# A nanobody against a DUF192 domain

The target is a DUF192 domain-containing protein from the Terrabacteria group. The site spans strand residues and neighbouring loops, mixing hydrophobic and charged side chains. All structures here are computed rather than measured, so read every effect on binding as a prediction.

Target sequence: MKATNFTRKTVLAQQVRTAFSFAERLVGLICTADFRTGMGLLLVPCSSIHTWFMRYPIDVIFLDRDDRVLKVAHSVPPFRLGPVVRGATKALELPAGVCRATGTEIDDVIEFTFEE

Starting nanobody: QVQLVESGGGSVQPGESLRLSCQASGRDFDEYIMAWYRQAPGKQRELVARIATYGRAVYGDSAWGRFTISRDNTRNTVYLQMTSLNVEDTAVYYCNGKRWDVDSPNPLLAYWGRGTQVTVSS

Predicted starting complex, target first:
């Protein structure tokens, strides 16, 4: 699955995995040693994230049910528990720096597609 | 599953208007994010306009100020009102519906119509 910022006309990730089961959402990126540019993890459903036992910082985009950006958390360090984001139904986890490089801001619209 | 059927395409002269319609069959239309895409010959498919489940619209640069997307949830229909058409708007226009299903390994469900041809020529 590919994620783009439609508002900014930028690519956020070429390969987005989804985490939808309770176990997948708890694990998140803990077992992922290599989280590089072009990768993403979408937590569905999700209104809060944690970074416990993470080995690197990440960017996090919180989305409402219509894939509108509600909050951007830049370079969230390991060993944090984030607050609940009101209205969020999904969280897109990206390598640290991607949101700044793409200019992603609150109210942007994210497009998810399976192929070109 | 949902089926999407576009209508309202045709041939017009530059500066004229068209209204495209997309009829959805199936349940839970109000849970779908609806969009219009277009594909001109030899070009990649591009997002023209998108309307949220609660009615907020977003437009691509090619549509800005000229096109209006709207939805009627009581009739399971989405519309694209196109004005000030030019030859560069000649394309097949596709209706698209997206729904998030949290109980699926692939939680994004996406459906496409067959497309309707719009031709703008003098």
């Amino acid at each position: 699955m590919k994620a783009t910022n439609f508002t900014r006309k930028t690519v956020l990730a070429q390969q987005v995995r989804t985490a939808f089961s309770f176990a997948e959402r708890l694990v998140g990126l803990i077992c992922t040693a290599d989280f590089r540019t072009g990768m993403g993890l979408l937590l569905v459903p999700c209104s809060s994230i944690h970074t416990w036992f993470m080995r690197y910082p990440i960017d996090v985009i919180f989305l409402d049910r219509d894939d509108r950006v509600l909050k951007v958390a830049h370079s969230v360090p390991p060993f944090r528990l984030g607050p609940v984001v009101r209205g969020a139904t999904k969280a897109l986890e990206l390598p640290a720096g991607v949101c700044r490089a793409t200019g992603t801001e609150i109210d942007d619209v994210i497009e998810f597609t399976f192929e070109e | 599953q949902v089926q999407l059927v576009e209508s309202g395409g045709g041939s017009v002269q530059p500066g004229e208007s068209l209204r495209l319609s997309c009829q959805a069959s199936g349940r839970d239309f109000d849970e779908y994010i609806m969009a219009w895409y277009r594909q001109a010959p030899g070009k990649q498919r591009e997002l023209v306009a998108r309307i949220a489940t609660y009615g907020r619209a977003v437009y691509g640069d090619s549509a800005w100020g000229r096109f209006t997307i709207s939805r009627d949830n009581t009739r399971n229909t989405v519309y694209l009102q196109m004005t000030s058409l030019n030859v560069e708007d000649t394309a097949v226009y596709y209706c698209n519906g997206k729904r998030w299903d949290v109980d699926s390994p692939n939680p994004l469900l996406a459906y496409w119509g067959r497309g309707t041809q719009v031709t703008v020529s003098s």

Numbering is sequential along each chain, not by an antibody scheme. Initially, the nanobody's CDR1 and CDR2 meet the target loop carrying Asp66, its CDR3 reaches the target's Phe20, Val44 and Phe114, and its framework contacts the target's Phe6, Lys9 and Glu111. Each round mutates the baseline, the best design so far.

## The target's Phe20 and Asp66 loops

Round 1 alters the binder by S104Q, at a CDR3 serine that only grazes the target's Phe20. Its predicted grip stays about the same, and the baseline stands. Glutamine also just brushes the ring, while the binder's Pro105 loses contact with it. The longer side chain apparently finds nothing to hold.

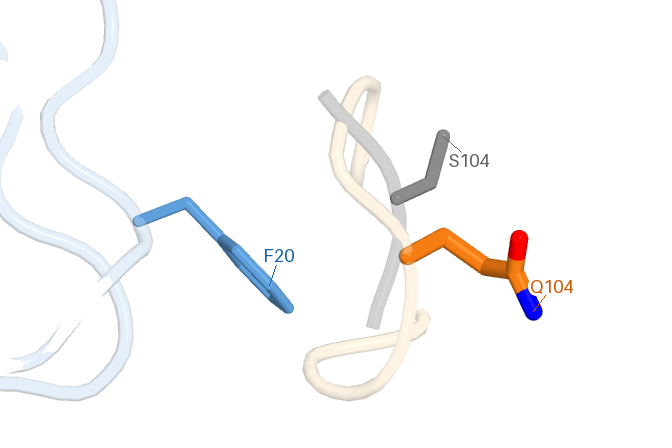
S104Q beside the target's Phe20, with the old side chain gray, the new one orange and target residues blue. Each close-up shows one of several predicted models, with close polar atoms joined by dashes; only those that persist from model to model count as bonds in the text.

Round 2 brings Y54S to CDR2, where tyrosine lies against the target's Asp66. Binding is expected to increase, and the mutation joins the baseline. Serine hardly reaches Asp66, so no new contact explains the gain. A small polar group may suit this charged loop better than a bulky ring.

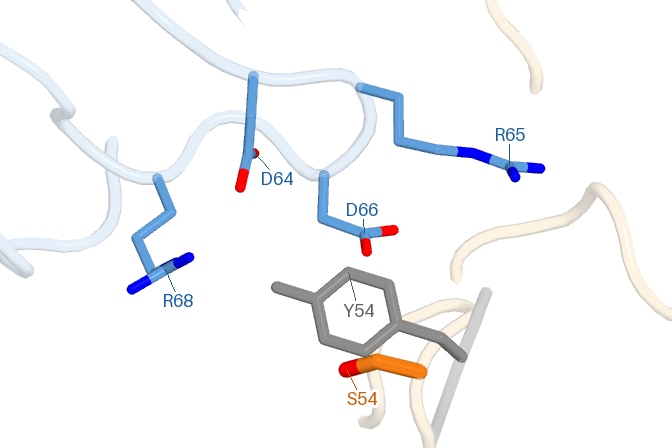
Y54S with the target's Asp64, Arg65, Asp66 and Arg68.

Round 3 tests I33E in CDR1, where isoleucine also rests on the target's Asp66. Versus the baseline, it is predicted to bind far worse and is dropped. The model finds no reliable placement for the binder. Repulsion is a plausible cause, since glutamate brings negative charge toward the target's Asp66 and Asp67.

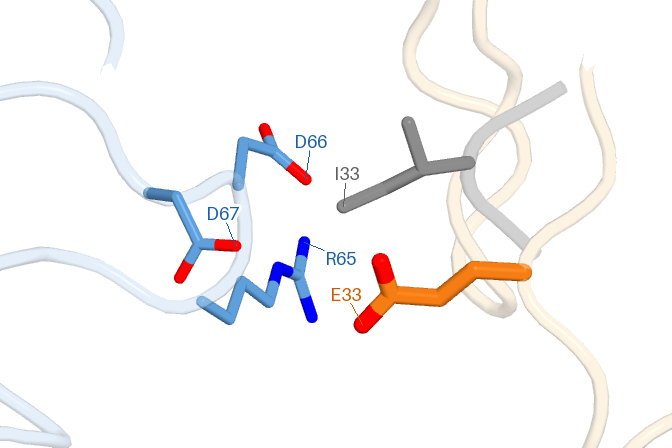
I33E with the target's Arg65, Asp66 and Asp67.

Round 4 is T53S. This CDR2 threonine packs against the target's Asp66 and hydrogen-bonds to it through both backbone and side chain. If the binder takes on serine, its modelled engagement is impaired, so threonine stays. The hydrogen bonds survive but the packing goes, suggesting that threonine's methyl group matters.

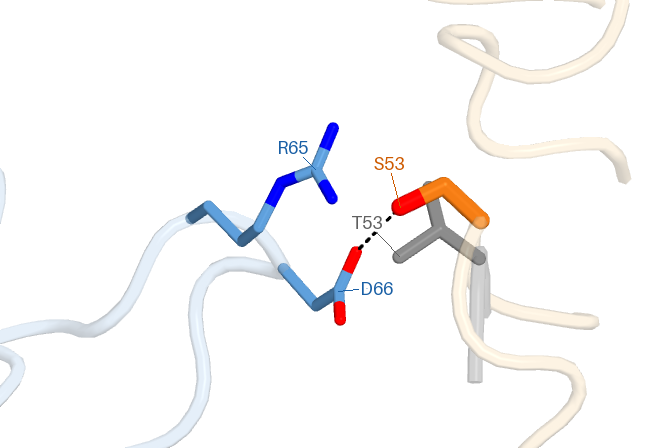
T53S with the target's Arg65 and Asp66.

Round 5 replaces the same threonine through T53L. The variant is predicted to be much less able to bind and is discarded. Leucine leans on the target's Arg65 and keeps only the backbone bond to Asp66. The binder's Ser54 gains a bond to Asp66, while its Pro107 leaves the target's Val44. Hydrophobic bulk seems a poor substitute for a compact side chain with a hydroxyl.

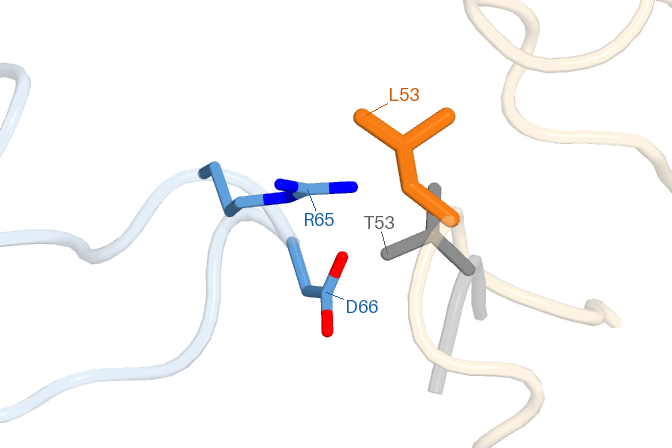
T53L with the target's Arg65 and Asp66.

## CDR3 along the target's aromatic residues

Round 6 introduces A110D at a CDR3 alanine with no consistent target contact. The computed grip tightens, and the mutation is carried forward. Aspartate settles against the target's Phe114, although the binder's Lys98 loses its hydrogen bond to the backbone of the target's Phe112. The added packing may help, but the contacts do not explain why an acid suits this spot.

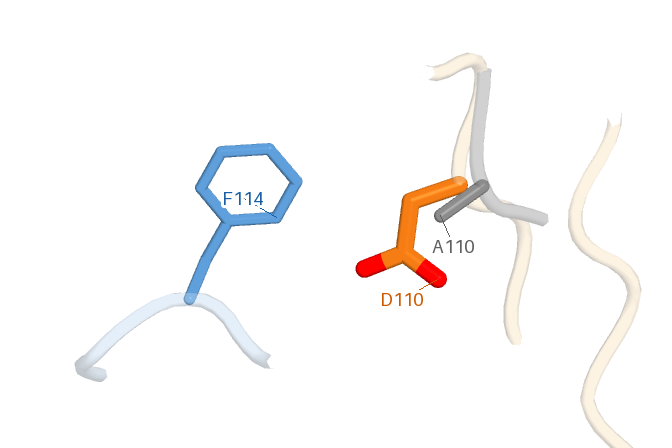
A110D beside the target's Phe114.

Round 7 combines V102P + S104T + P105R in CDR3. In the baseline, Val102 touches the target's Pro45, Ser104 skims its Phe20, and Pro105 has no lasting contact. Binding is expected to increase, and all three enter the baseline.

Pro102 now covers the target's Val44 and Pro45, while Thr104 remains peripheral. Arg105 lies against the target's Phe20, forms a salt bridge with Glu24 and bonds to Thr18 through its own backbone. In CDR2, Arg50 gains a salt bridge to the target's Asp67, and Arg56 a bond to the backbone of the target's Asp107. Proline may stiffen the loop while arginine extends its reach, but no single mutation can take the credit.

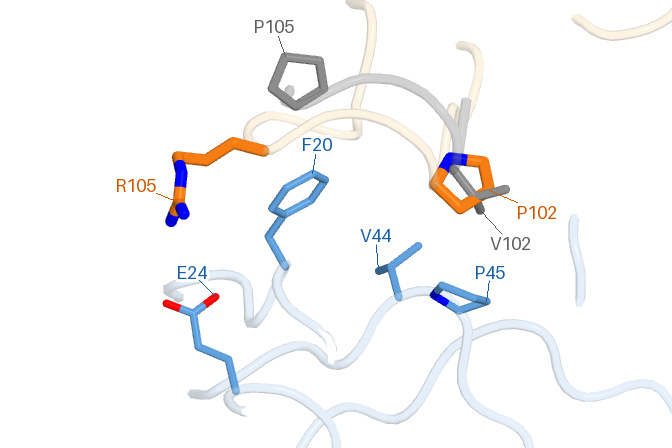
V102P + P105R with the target's Phe20, Glu24, Val44 and Pro45.

## Packing at the target's Asp66 and Phe114

Round 8 tries I33V, shortening the isoleucine that rests on the target's Asp66. It is predicted to bind worse than the baseline and is not kept. Valine still reaches Asp66, and the binder's Trp100 adds the target's Met1, but Arg50 loses its salt bridge and Arg105 leaves the target's Thr18 and Phe20. Isoleucine's extra carbon may help seat the whole binder.

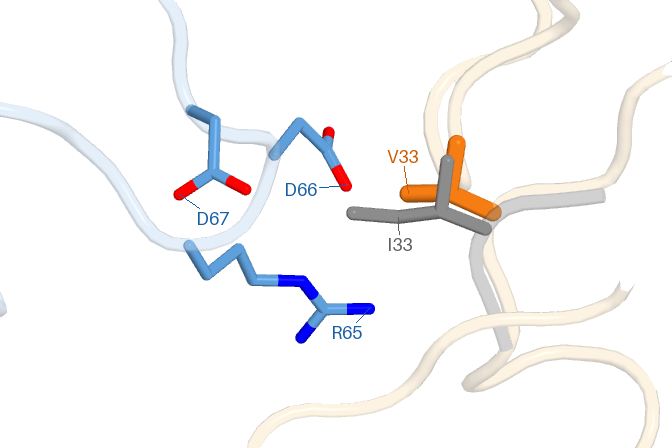
I33V with the target's Arg65, Asp66 and Asp67.

Round 9 makes D110Y, replacing the aspartate against the target's Phe114. Engagement will likely be impaired, so aspartate remains. Tyrosine covers the target's Thr113 and Phe114, and the binder's Lys98 bond returns, but the Arg50 salt bridge and Arg105's packing on the target's Phe20 disappear. The ring may gain local contact by shifting the binder elsewhere.

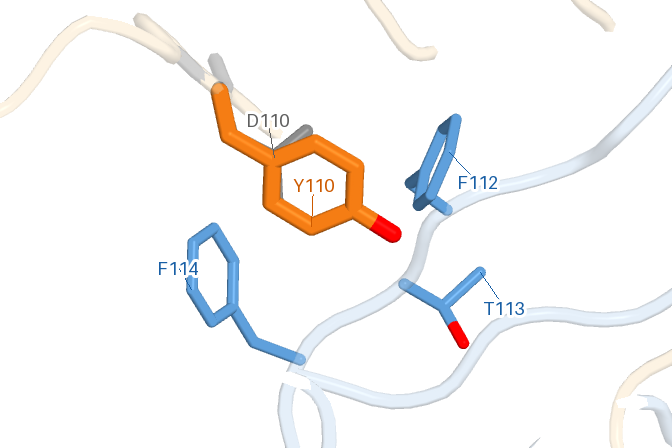
D110Y with the target's Phe112, Thr113 and Phe114.

Round 10 applies T53R to the threonine holding the target's Asp66. The model leaves this binder far less able to bind, and the baseline is unchanged. Arginine packs on the target's Arg65 and Asp66 and keeps the backbone bond, but the side-chain bond and the Arg50 salt bridge are lost. Positive charge beside Arg65 probably compounds the loss of the hydroxyl.

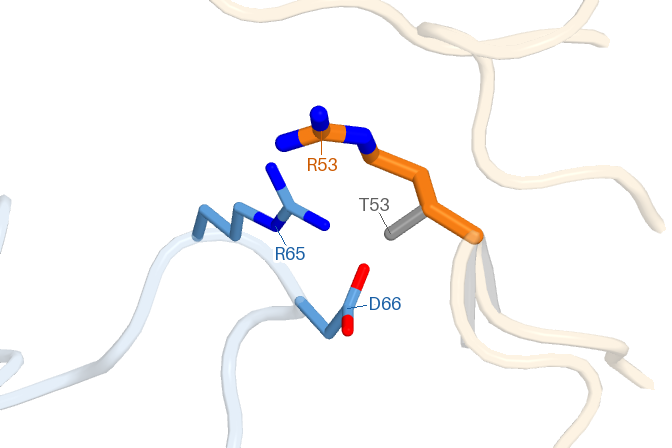
T53R with the target's Arg65 and Asp66.

Round 11 alters the binder by L108A, at a CDR3 leucine lying on the target's Phe114. The predicted grip loosens sharply, so leucine stays. Alanine still touches Phe114 and the binder's Pro107 gains the target's Phe20, but Arg105 leaves the target's Thr18 and Phe20, and Arg56 loses its hydrogen bond. Leucine's bulk probably anchors CDR3 on this hydrophobic surface.

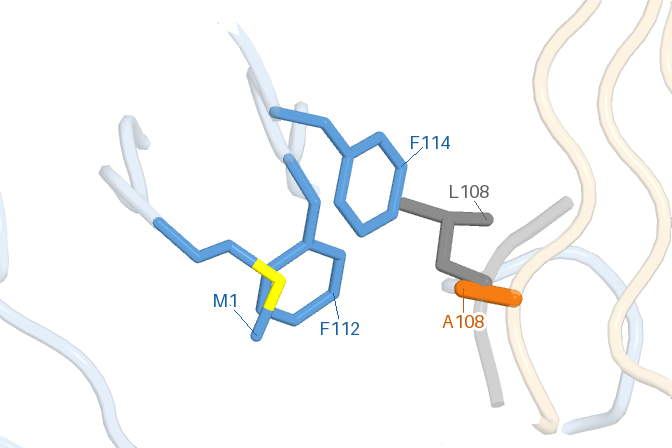
L108A with the target's Met1, Phe112 and Phe114.

## The CDR2 arginines and the middle of CDR3

Round 12 is R56H. This CDR2 arginine bonds to the backbone of the target's Asp107 but sits near the like-charged Arg68. Binding is expected to stay about level, and the baseline holds. Histidine scarcely meets Arg68, and both the Asp107 bond and the Arg50 salt bridge go. Reduced repulsion may offset those losses.

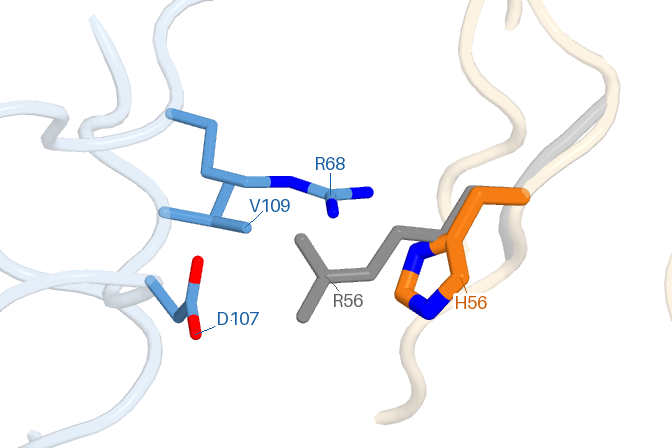
R56H with the target's Arg68, Asp107 and Val109.

Round 13 tests P107T, where the CDR3 proline sits against the target's Thr18 and Val44. The variant binds worse in the model and is set aside. Threonine makes no stable contact. The binder's Asn106 picks up the target's Phe20 and Val44, and Trp100 its Met1, but Pro102 leaves the target's Pro45, Arg105 loses its backbone bond and Arg50 its salt bridge. Proline likely both fits this surface and shapes the loop.

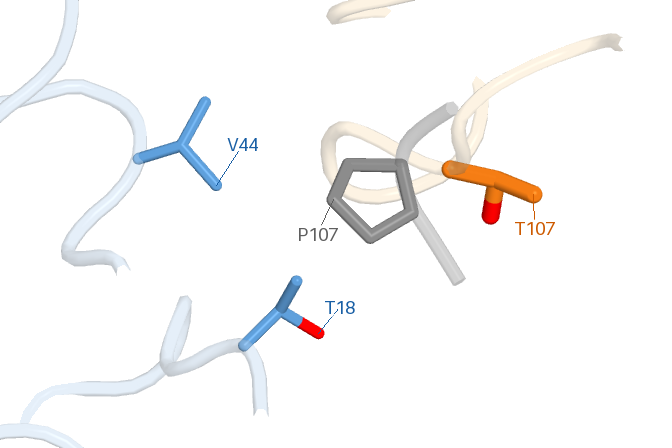
P107T with the target's Thr18 and Val44.

Round 14 makes R105K, replacing the arginine that engages the target's Thr18, Phe20 and Glu24. Engagement will likely be roughly preserved, and arginine stays in the baseline. Lysine only skims Thr18 and Phe20 and forms no salt bridge, so arginine's specific contacts appear dispensable.

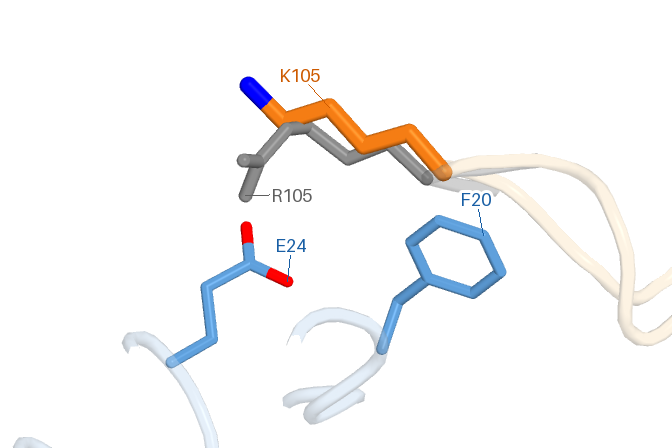
R105K with the target's Phe20 and Glu24.

Round 15 puts P107W in place of the proline on the target's Thr18 and Val44. The variant is predicted to be far less able to bind and is dropped. Tryptophan lies on the target's Phe20 instead, and the same Pro102, Arg105 and Arg50 contacts vanish as with threonine. This again suggests a need for proline's shape, with bulk an added burden.

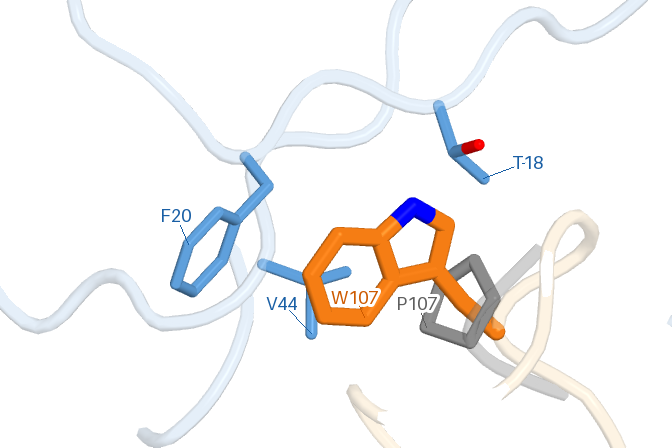
P107W with the target's Thr18, Phe20 and Val44.

Round 16 introduces R50K. This CDR2 arginine bonds to the backbone of the target's Asp66, pairs with Asp67 and packs on Val109. The computed grip loosens, so arginine is retained. Lysine keeps Val109 but trades the acidic loop for the backbone of the target's Ile110, and the binder's Arg56 loses its bond. Arginine's broad head probably spans that loop as a single amine cannot.

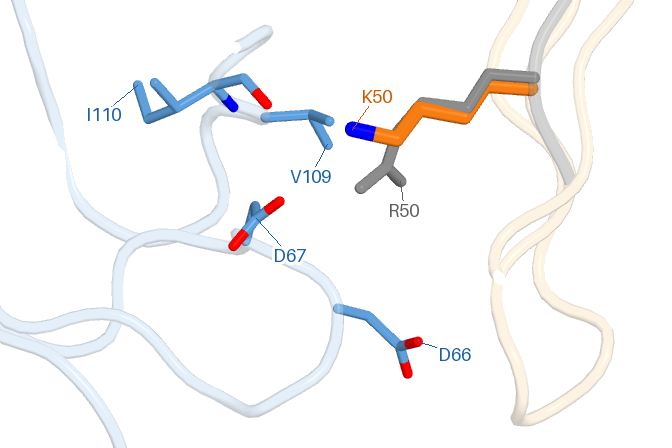
R50K with the target's Asp66, Asp67, Val109 and Ile110.

Round 17 combines Y59V + P102M + R105Y. Tyr59 in CDR2 grazes the target's Phe6, Pro102 covers its Val44 and Pro45, and Arg105 meets its Thr18, Phe20 and Glu24. Binding is expected to decrease, and none is kept. Val59 stays marginal, Met102 adds the target's Phe20, Tyr105 has no steady contact, and the Arg50 salt bridge goes. Lost rigidity or charge could be responsible, but the effects cannot be separated.

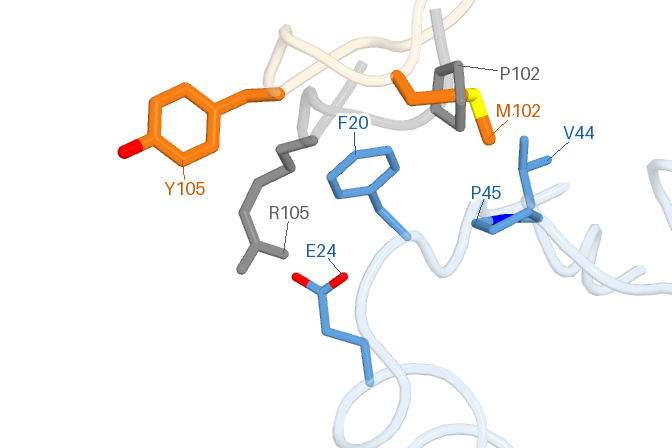
P102M + R105Y with the target's Phe20, Glu24, Val44 and Pro45.

## The whole interface

The best design comes from round 7 and carries Y54S + V102P + S104T + P105R + A110D. It is predicted to bind far better than the start, with a confidently modelled interface.

Final nanobody: QVQLVESGGGSVQPGESLRLSCQASGRDFDEYIMAWYRQAPGKQRELVARIATSGRAVYGDSAWGRFTISRDNTRNTVYLQMTSLNVEDTAVYYCNGKRWDPDTRNPLLDYWGRGTQVTVSS

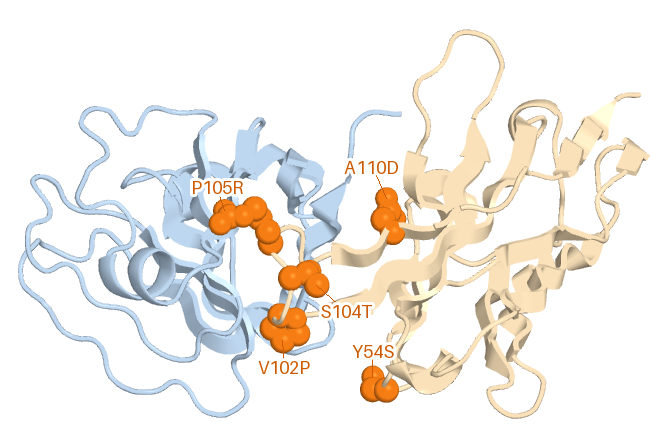
The final complex, with the target pale blue, the binder pale orange and side chains that differ from the start as orange spheres.

At the target's Asp66 loop, the predictions favor isoleucine at binder position 33, arginine at 50, threonine at 53 and a small polar residue at 54. In CDR3 they favor proline at 107 against the target's Thr18 and Val44, and leucine at 108 and aspartate at 110 against its Phe114. Pro102 with a basic residue at 105 is supported only as part of a combination, while positions 56 and 104 tolerate the alternatives tried.

The binder's Trp100 contacts the target's Leu42, Val44, Asp67, Lys90 and Phe112. It looks central but is untested, as are the framework contacts with the target's Phe6, Lys9, Glu111 and Glu116.

The predictions argue against an acid at binder position 33, large side chains at 53, aromatic rings at 54, 107 or 110, and trimming Ile33 or Leu108. Overall they favor a close fit at the acidic loop and a well-seated CDR3 over extra contacts from added bulk.